The starting design was an antibody Fv that sat against a glycine- and proline-rich face of large ribosomal subunit protein uL11, using loops from both its heavy chain (HC) and light chain (LC).

Target sequence: MAKKKAISWIKLQVPAAQAAPGAKIGQALGPHGVSGPQFVKEFNERTAKMDPGIVVPVIITVYSDKSFSFIVKTPPASILIKKTIGIESGSKKSNTDKVGTISKEKLMEIVKIKMPDLNAKSESAAFKIISGSARSMGVEVEK

Starting design: VH: QVQLVQSGAEVKKPGASVKVSCKAFGYTFTDYKIHWVRQAPGQGLEWVGWINPKEGSTNYAQKFQGRVTMTRDTSISTAYMELSRLRSDDTAVYYCARDERGWNIFSIWGQGTMVTVSS VL: DIQMTQSPSSVSASVGDRVTIACRASESIDKFLNWYQQRPGKAPQLLIYAATKLESGVPSRFSGSGSGTDFTLTINSLQPEDFATYYCQQSLKYPLTFGGGTKLEIK

Here is the predicted structure of the unmutated complex.
């Protein structure tokens, strides 16, 4: 007999593997009766293999029996592109230059990471979406 | 000074109900959940449940579900716990305690209210 | 429900002694464990939260250690005012649960 019914949703941005007790999480979860410690423990376990500290969107579903579940969305495309440019250009980011480049191969890696969260029907369509994001932030796609 | 002040001792017969109050001072009442914890004479501590004063939502330990009702009056910064169909093993000191913003840490406790259930 | 087991149930010690109180959870609670002191006739008072963090105003002779399932409260250089009952509490899951308590008697 299914008695578990979703009654509210909470959207947060949380650093992978590094969620900690604090006012932001407490203020978001407290009004819904979610145990902060339980969320922090489960989130850090589920994100343990991600790059530590990368901020990910989380959607928490609260049920009528006071339990919760959550899904971890992929990091924002802008965050992934910034990390990749920093890696590719290594030492060149000593200035405040806002323009950079990303290889097609590296951009496709980001596409694969983002694919679960995109509405695109193919990797080719997703590549165009992520390329657009790169260009909007001043990053050129090589090749 | 942050504190919680509870109502006085109660003596009840089996089958009756009791309503204990917990008045908050020195902080924004609606920002923090209030938990209730009881302690039978010579025994340990037992969690009863919590109320969120902002919207009045509650969470009760299964043992008390159906017998406990937690309410609040935000105009006087007061939380209430009512326990019905009392029996002798409900004899205990009942404490209210403030939750540190959902972390289940009780840094502020009321002084306790003795509830005695005897025929 | 997470069961919390404290040991010993009571201990007698002299002023100046080092006393250790153990608390075990029936499943991993990470570091979500709190310690309380309850003097006779008084409400509990928070000593330690998150297994190891000392509450403001608590003397430094109190310390906590452990994570997962096994936790320890240590009192270094016991003082007469430490006569009390000590409780651990898991803060991870509802229902919140407490250990059975450890009564500390000063010789």
């Amino acid at each position: 007999m299914a008695k578990k019914k979703a009654i509210s949703w909470i959207k947060l941005q949380v650093p992978a593997a590094q969620a900690a007790p604090g006012a932001k999480i407490g203020q978001a979860l407290g009004p819904h009766g979610v145990s902060g410690p339980q969320f922090v423990k489960e989130f850090n376990e589920r994100t343990a293999k991600m790059d530590p500290g990368i901020v990910v969107p989380v959607i928490i579903t609260v049920y009528s029996d006071k339990s919760f579940s959550f899904i971890v969305k992929t990091p924002p495309a802008s965050i992934l592109i910034k990390k990749t440019i920093g890696i590719e250009s290594g030492s060149k980011k000593s200035n405040t230059d806002k323009v950079g480049t990303i290889s097609k191969e590296k951009l496709m890696e980001i596409v694969k990471i983002k694919m679960p969260d995109l509405n695109a029907k193919s990797e080719s369509a997703a590549f165009k979406i992520i390329s657009g994001s790169a260009r909007s932030m001043g990053v050129e796609v090589e090749k | 000074q942050v504190q919680l002040v509870q109502s006085g001792a109660e003596v009840k017969k089996p089958g009756a109900s009791v309503k204990v109050s917990c008045k908050a001072f020195g902080y924004t009442f609606t920002d923090y959940k209030i938990h209730w914890v009881r302690q039978a004479p010579g025994q340990g501590l037992e969690w009863v449940g919590w109320i969120n004063p902002k919207e009045g939502s509650t969470n009760y330990a299964q043992k008390f579900q159906g017998r406990v009702t937690m309410t609040r009056d935000t105009s006087i910064s007061t939380a209430y716990m009512e326990l019905s169909r009392l029996r002798s093993d409900d004899t205990a000191v009942y404490y209210c305690a403030r939750d540190e913003r959902g972390w289940n840490i009780f840094s502020i406790w009321g002084q306790g209210t003795m509830v005695t259930v005897s025929s | 429900d997470i069961q919390m087991t404290q040991s010993p149930s009571s201990v007698s010690a002299s002023v100046g002694d080092r006393v250790t109180i153990a608390c075990r959870a029936s499943e991993s609670i990470d570091k979500f464990l709190n310690w309380y002191q309850q003097r006779p006739g008084k409400a509990p008072q928070l000593l330690i939260y998150a297994a190891t963090k000392l509450e403001s105003g608590v003397p430094s002779r109190f310390s906590g250690s452990g994570s997962g399932t096994d936790f320890t409260l240590t009192i270094n250089s016991l003082q007469p005012e430490d006569f009390a009952t000590y409780y651990c509490q898991q803060s991870l899951k509802y229902p919140l649960t407490f250990g059975g308590g450890t009564k500390l008697e000063i010789k």

All structures and effects on binding here were computed predictions, not measurements. Numbering is sequential along each chain rather than by an antibody scheme, and residues without an HC or LC label belong to the target.

At the centre, HC Trp103 lay across Pro21, Gly22, Ile25, Gly36, Pro37 and Val40, while HC Asn104 hydrogen-bonded to Ser35. To one side, HC Trp50 rested on Gly33 and the HC Thr58 backbone bonded to Lys66. To the other, LC Phe32 covered Pro37 and Val40, and LC Leu92 met Ser35, Pro37, Gln38 and Lys41, with LC Asp30, LC Lys93 and LC Tyr94 around them.

Step 1 paired HC T58Y in CDR-H2 with LC Y94K in CDR-L3. The threonine's backbone had bonded to Lys66, and the tyrosine had leaned on Ser35. Together, the mutations lowered predicted affinity, so the starting design remained the baseline. Neither new residue held a lasting contact, and HC Asn104 lost its bond to Ser35, suggesting a looser fit in both areas.

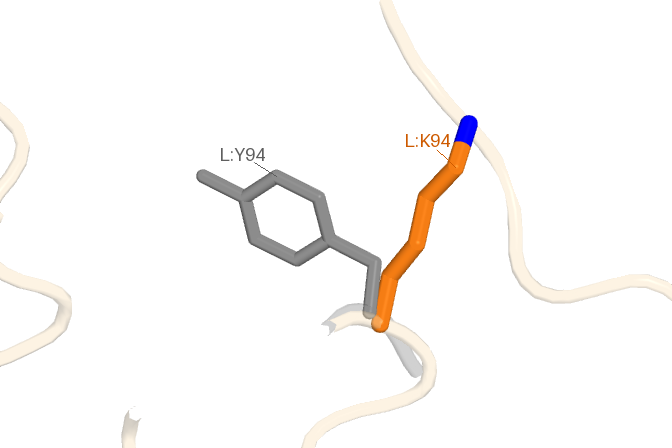
LC Y94K, with the old binder overlaid on the new pose, the old side chain gray and the new orange; target residues, blue in other close-ups, are too distant to appear. Throughout, dashed lines are the polar contacts of just the one model drawn; the description keeps to bonds found in a majority of the models.

Step 2 combined HC R101N in CDR-H3 with LC K31E in CDR-L1. The arginine had grazed Gly26 and Gln27, and the lysine had no regular partner. The takeaway was that predicted binding improved, and both mutations entered the baseline. The new residues made little contact themselves, but LC Asp30 formed a salt bridge with Lys41, and HC Trp103 exchanged Gly22 for Gly26. Shedding positive charge may have suited this lysine-rich target.

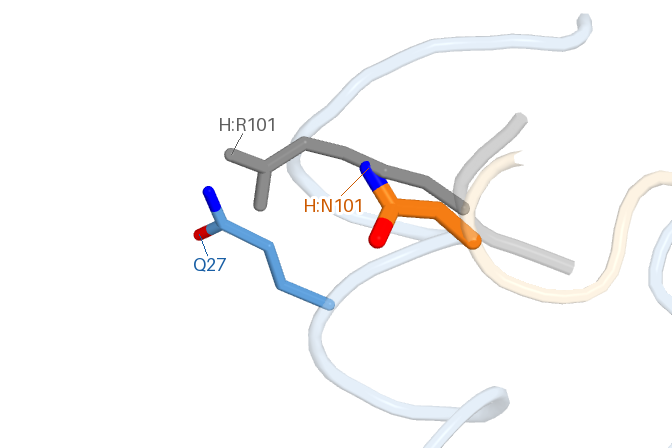
HC R101N beside target Gln27.

Step 3 tried HC E55D and LC S91A. The glutamate had brushed Pro31, and the serine had brushed Ser35 and Pro37. Introduced into the binder, the pair left computed affinity about the same and was not kept. Both smaller residues retained those faint contacts, consistent with a minor role in this pose.

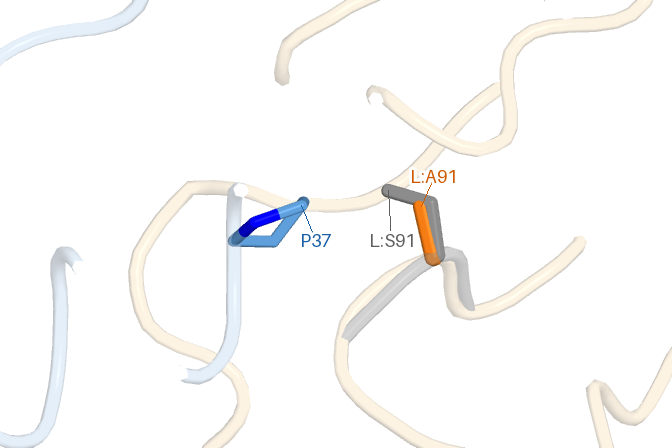
LC S91A near target Pro37.

Step 4 made HC T58D and LC D30Q, at the backbone bond to Lys66 and the salt bridge to Lys41, respectively. This slightly lowered predicted affinity, and the baseline stood. The backbone bond survived, while the glutamine touched Lys41 without pairing charges. Either the lost bridge or the new aspartate could have carried the small cost.

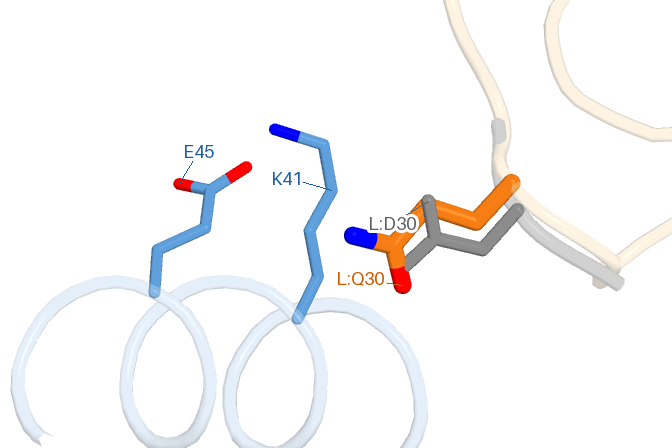
LC D30Q with target Lys41 and Glu45.

Step 5 brought in HC N104G and LC D30Y, replacing the partners of Ser35 and Lys41. Modelled binding deteriorated sharply, and both were discarded. The tyrosine lay against Lys41 and bonded to Glu45, but Ser35 lost its bonds to both HC position 104 and the LC Leu92 backbone. Glycine may have loosened CDR-H3, or the bulky tyrosine may have displaced the light chain.

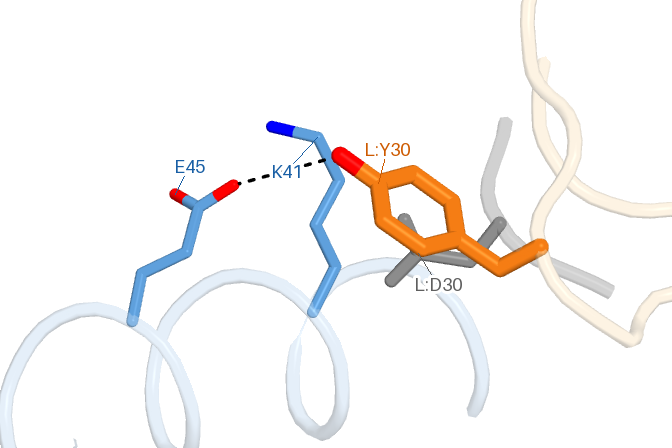
LC D30Y with target Lys41 and Glu45.

Step 6 tested LC D30T and LC Y94M, where the old residues had paired with Lys41 and rested on Ser35. The resulting affinity was predicted to be roughly conserved, and the baseline stayed. Threonine still touched Lys41, whereas methionine found no stable partner. A new salt bridge from HC Glu55 to Lys66 may have offset the lost bonds, which included that of HC Asn104 to Ser35.

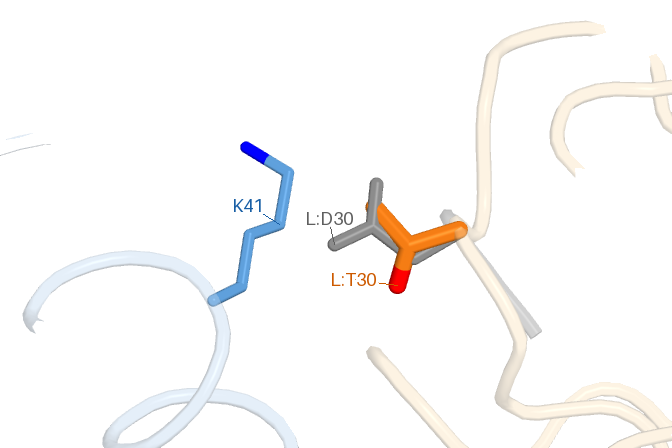
LC D30T beside target Lys41.

Step 7 again replaced the Lys41 partner through LC D30T, now with LC L33V at a position without steady target contact. The pair left predicted affinity essentially unchanged and was not adopted. Threonine lay against Lys41, valine stayed out of the interface, and LC Phe32 reached Pro21. The salt bridge therefore appeared dispensable.

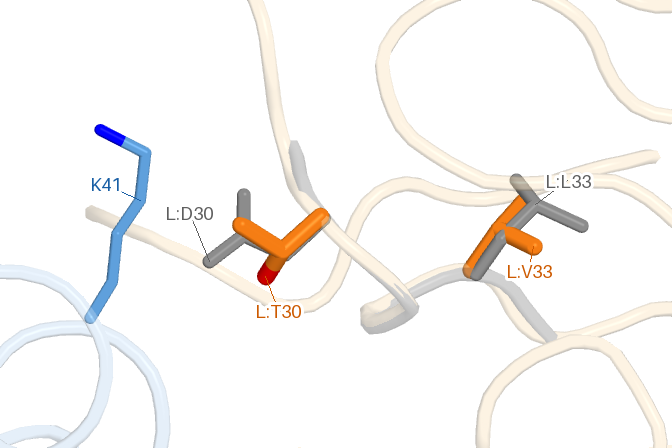
LC D30T and LC L33V with target Lys41.

Step 8 combined HC N52L and HC S57A in CDR-H2 with LC S91A. The asparagine had bonded to the Pro31 backbone, HC Ser57 had no firm contact, and LC Ser91 had skimmed Ser35 and Pro37. Predicted binding improved, and all three joined the baseline. The leucine settled on Gly33, HC Ala57 just reached Lys66, and LC Ala91 kept the same light contacts. Glycine leaves its backbone accessible, which plausibly suited a nonpolar neighbour, although no mutation was tested alone.

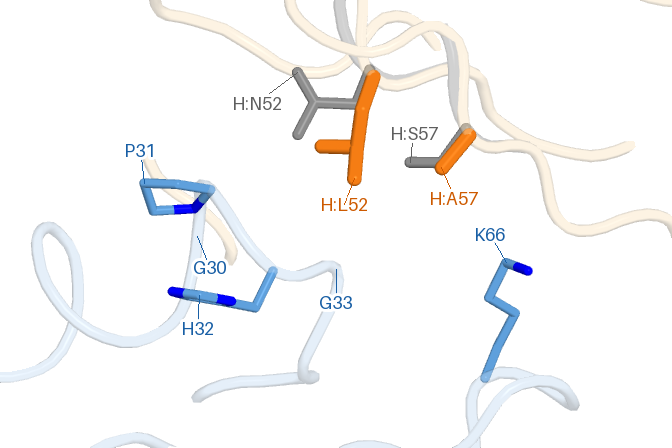
HC N52L and HC S57A with target Pro31, Gly33 and Lys66.

Step 9 introduced HC E55D and HC I105T, at positions that had no consistent target contact. They gave a computed affinity that was slightly improved, and both were carried forward. The aspartate formed a salt bridge with Lys66, HC Leu52 also reached that lysine, and HC Lys33 bonded to the Gly33 backbone, though LC Leu92 lost backbone bonds. HC E55D had made no such bridge in step 3, so its role probably depended on its surroundings.

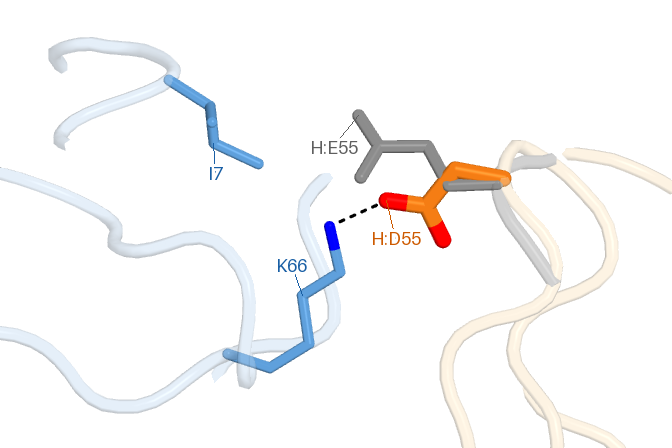
HC E55D with target Ile7 and Lys66, the old binder overlaid on the new pose.

Step 10 applied HC A57T, HC G102F and LC D30T. The alanine had rested on Lys66, the glycine had bonded backbone to backbone with Gly36, and the aspartate had paired with Lys41. The set greatly lowered predicted affinity and was dropped. Phenylalanine pressed against Gly26, Gln27 and Gly30, the binder shifted, and HC Lys33 left Gly33. A ring probably could not fit where the backbones had approached so closely.

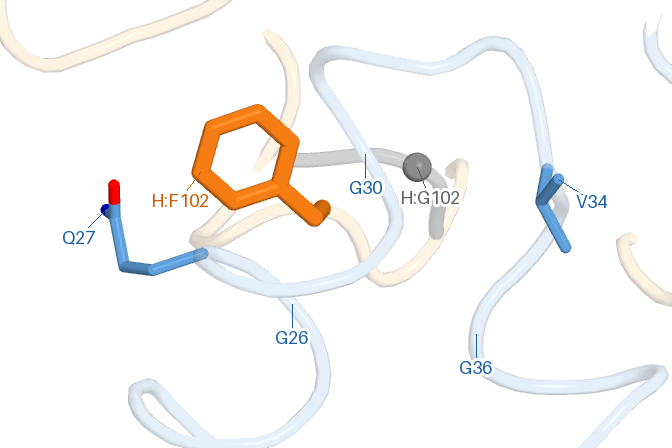
HC G102F among target Gly26, Gln27, Gly30 and Gly36.

Step 11 made HC K33L and HC L52S. The lysine had bonded to the Gly33 backbone, and the leucine had spanned Gly33 and Lys66. The upshot was that modelled binding deteriorated, leaving the baseline in place. HC Leu33 touched Gly33 but could not donate the side-chain hydrogen bond, while serine bonded to the Pro31 backbone. That polar contact apparently did not repay the lost bond and nonpolar cover.

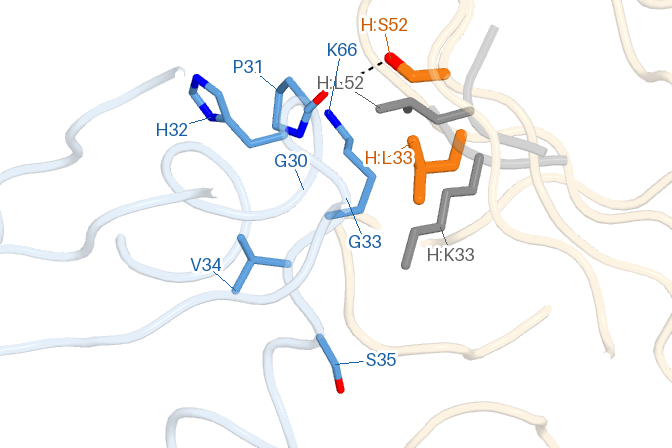
HC K33L and HC L52S around target Pro31, Gly33 and Lys66.

Step 12 paired HC N104V with LC A91Y. The asparagine had bonded to Ser35, and the alanine had only grazed Pro37. With these mutations, predicted affinity was compromised, and neither was kept. Tyrosine lay against Pro37, but valine made no lasting contact and LC Leu92 lost its bond to Gln38. Crowding near Pro37 was one possible cause.

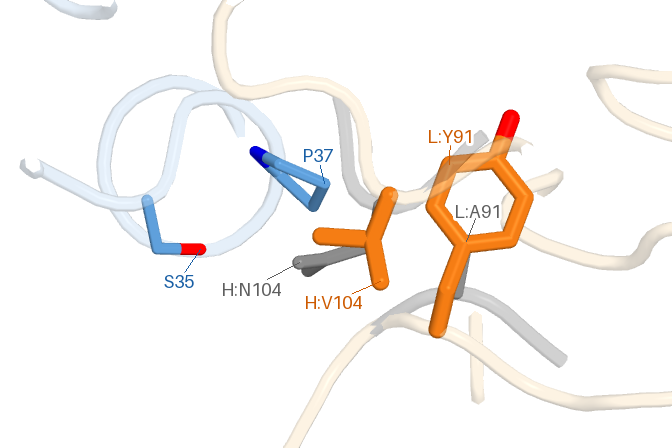
HC N104V and LC A91Y with target Ser35 and Pro37.

Step 13 tried the reversion HC L52N with HC A57E. Both old residues had touched Lys66, and the leucine had also covered Gly33. This lowered expected affinity by a wide margin, so the baseline held. Asparagine only skimmed Gly30, Pro31 and Gly33, and glutamate met Lys66 without a salt bridge. HC Lys33 lost Gly33 and HC Trp50 lost Lys66, suggesting that the polar pair had disrupted a closely fitted patch.

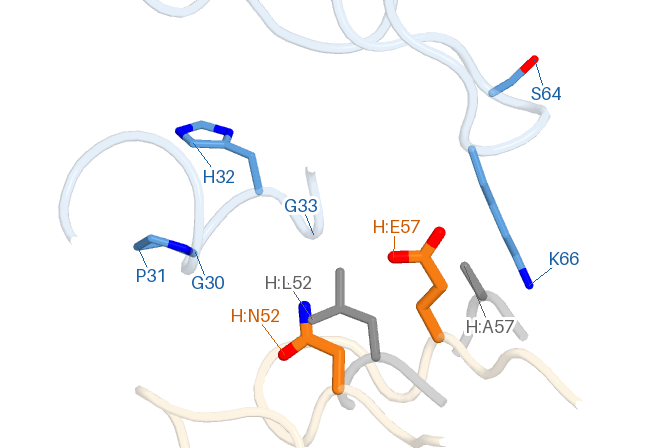
HC L52N and HC A57E near target Pro31, Gly33 and Lys66.

Step 14 combined HC W103N with LC K93Y. The tryptophan had covered Pro21, Ile25, Gly26, Gly36, Pro37 and Val40, while the lysine had brushed Gln38. Binding was predicted to deteriorate, and the pair was set aside. Asparagine made only glancing contacts, tyrosine reached Lys41, and HC Asn104 released Ser35. A small amide was probably a poor substitute for a broad ring on this nonpolar surface.

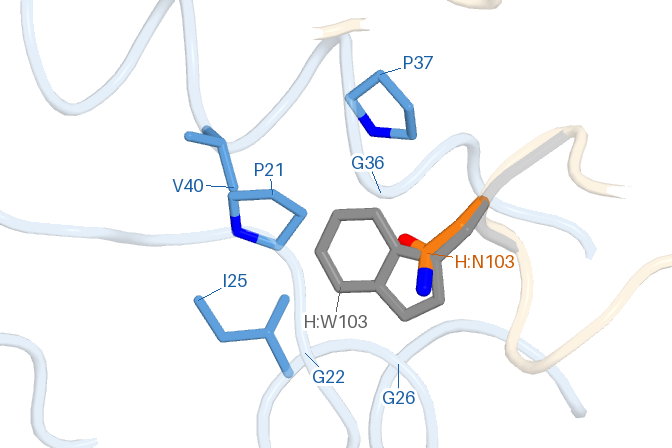
HC W103N facing target Pro21, Ile25, Pro37 and Val40.

Step 15 tested LC K93T and LC Y94A. Both old residues had lightly touched Gln38, and the tyrosine also Ser35. Computed affinity was about conserved, and the baseline did not change. Threonine bonded to Gln38, alanine had no steady partner, and HC Asn104 lost its bond to Ser35. This end of CDR-L3 seemed to contribute little.

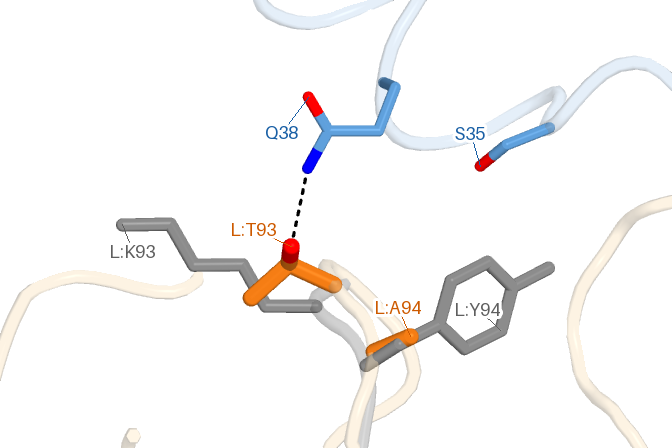
LC K93T and LC Y94A with target Ser35 and Gln38.

Step 16 introduced HC N101L, LC E31M and LC F32L. The asparagine had rested on Gly26, the glutamate on Pro21, and the phenylalanine on Pro21, Pro37 and Val40. The trio kept predicted affinity about level and was not retained. HC Leu101 covered Gly26 and Gln27, methionine fell out of contact, and LC Leu32 kept only Pro37. Heavy-chain gains may have balanced light-chain losses.

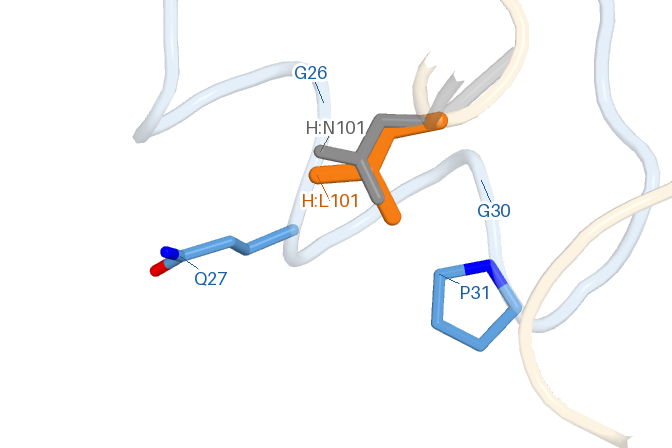
HC N101L beside target Gly26 and Gln27.

Step 17 made HC A57T and HC N104L, replacing residues that had touched Lys66 and bonded to Ser35. Modelled binding held steady, as did the baseline. Threonine met Asp65 and Lys66, and leucine leaned on Pro37. That nonpolar contact, which neither glycine nor valine had made at this position, may have compensated for the hydrogen bond.

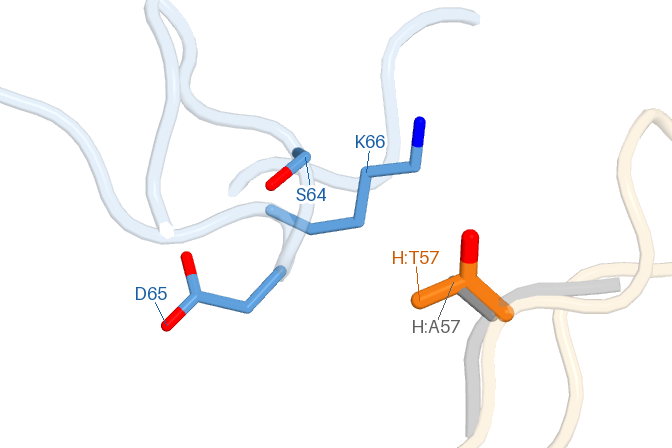
HC A57T with target Ser64, Asp65 and Lys66.

Step 18 paired LC A91L with LC L92Y. The alanine had skimmed Pro37, while the leucine had contacted Pro37 and Lys41 and bonded to Gln38 through its backbone. The pair gave a weaker predicted affinity and was dropped. LC Leu91 gained no contact, and tyrosine lay along Pro37, Gln38 and Lys41 without the backbone bond. As in step 12, extra bulk may have hindered the seating of CDR-L3.

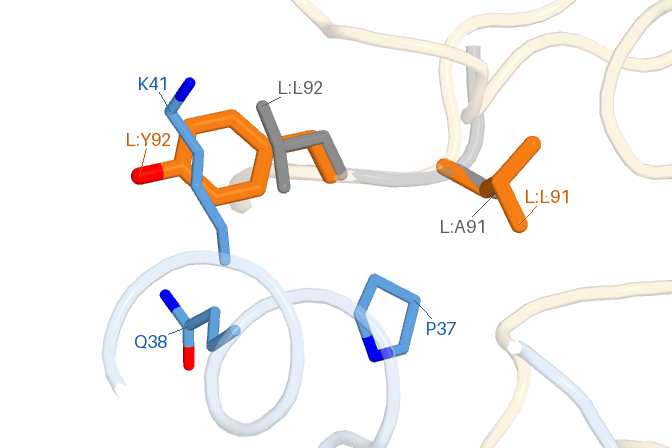
LC A91L and LC L92Y with target Pro37, Gln38 and Lys41.

Step 19 combined HC D55G with HC G102H, at the salt bridge to Lys66 and the backbone bond to Gly36. The mutations lowered computed affinity and were not kept. Both interactions disappeared, histidine pressed on Gly26 and Gly30, and the binder moved. The resemblance to step 10 suggested that a large side chain at HC position 102 displaced the binder, though the lost bridge may also have mattered.

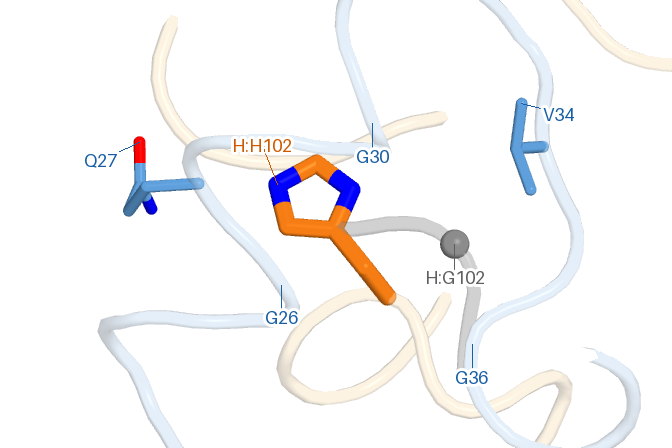
HC G102H among target Gly26, Gly30 and Gly36.

The best design overall was the baseline from step 9, which had a confidently modelled interface and was predicted to bind far better than the start. It carried HC N52L, E55D, S57A, R101N and I105T, together with LC K31E and S91A.

Final design: VH: QVQLVQSGAEVKKPGASVKVSCKAFGYTFTDYKIHWVRQAPGQGLEWVGWILPKDGATNYAQKFQGRVTMTRDTSISTAYMELSRLRSDDTAVYYCARDENGWNTFSIWGQGTMVTVSS VL: DIQMTQSPSSVSASVGDRVTIACRASESIDEFLNWYQQRPGKAPQLLIYAATKLESGVPSRFSGSGSGTDFTLTINSLQPEDFATYYCQQALKYPLTFGGGTKLEIK

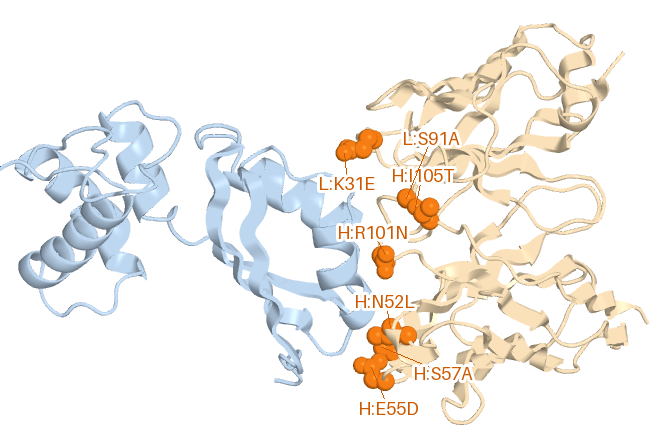
The whole final complex, with the target pale blue, the binder pale orange and the side chains that differ from the start as orange spheres.

The predictions favored a broad aromatic side chain at HC 103 over Pro21, Ile25, Pro37 and Val40, with glycine at HC 102 letting the backbone reach Gly36. Around Gly33 and Lys66, they favored a hydrogen-bond donor at HC 33, leucine at HC 52, aspartate at HC 55 and a small uncharged residue at HC 57, alongside HC Trp50. Near Pro37, they favored a small residue at LC 91, leucine at LC 92 and a nonpolar side chain at LC 32. HC 104 appeared to need some contact, whether through asparagine with Ser35 or leucine with Pro37, whereas LC 30, 93 and 94 tolerated some substitutions.

The features to avoid were bulk at HC 102 or LC 91, polar replacements for HC Leu52 or HC Trp103, and positive charge at HC 101 and LC 31. Because every step changed several residues, each of these preferences remained an inference from mutations tested together.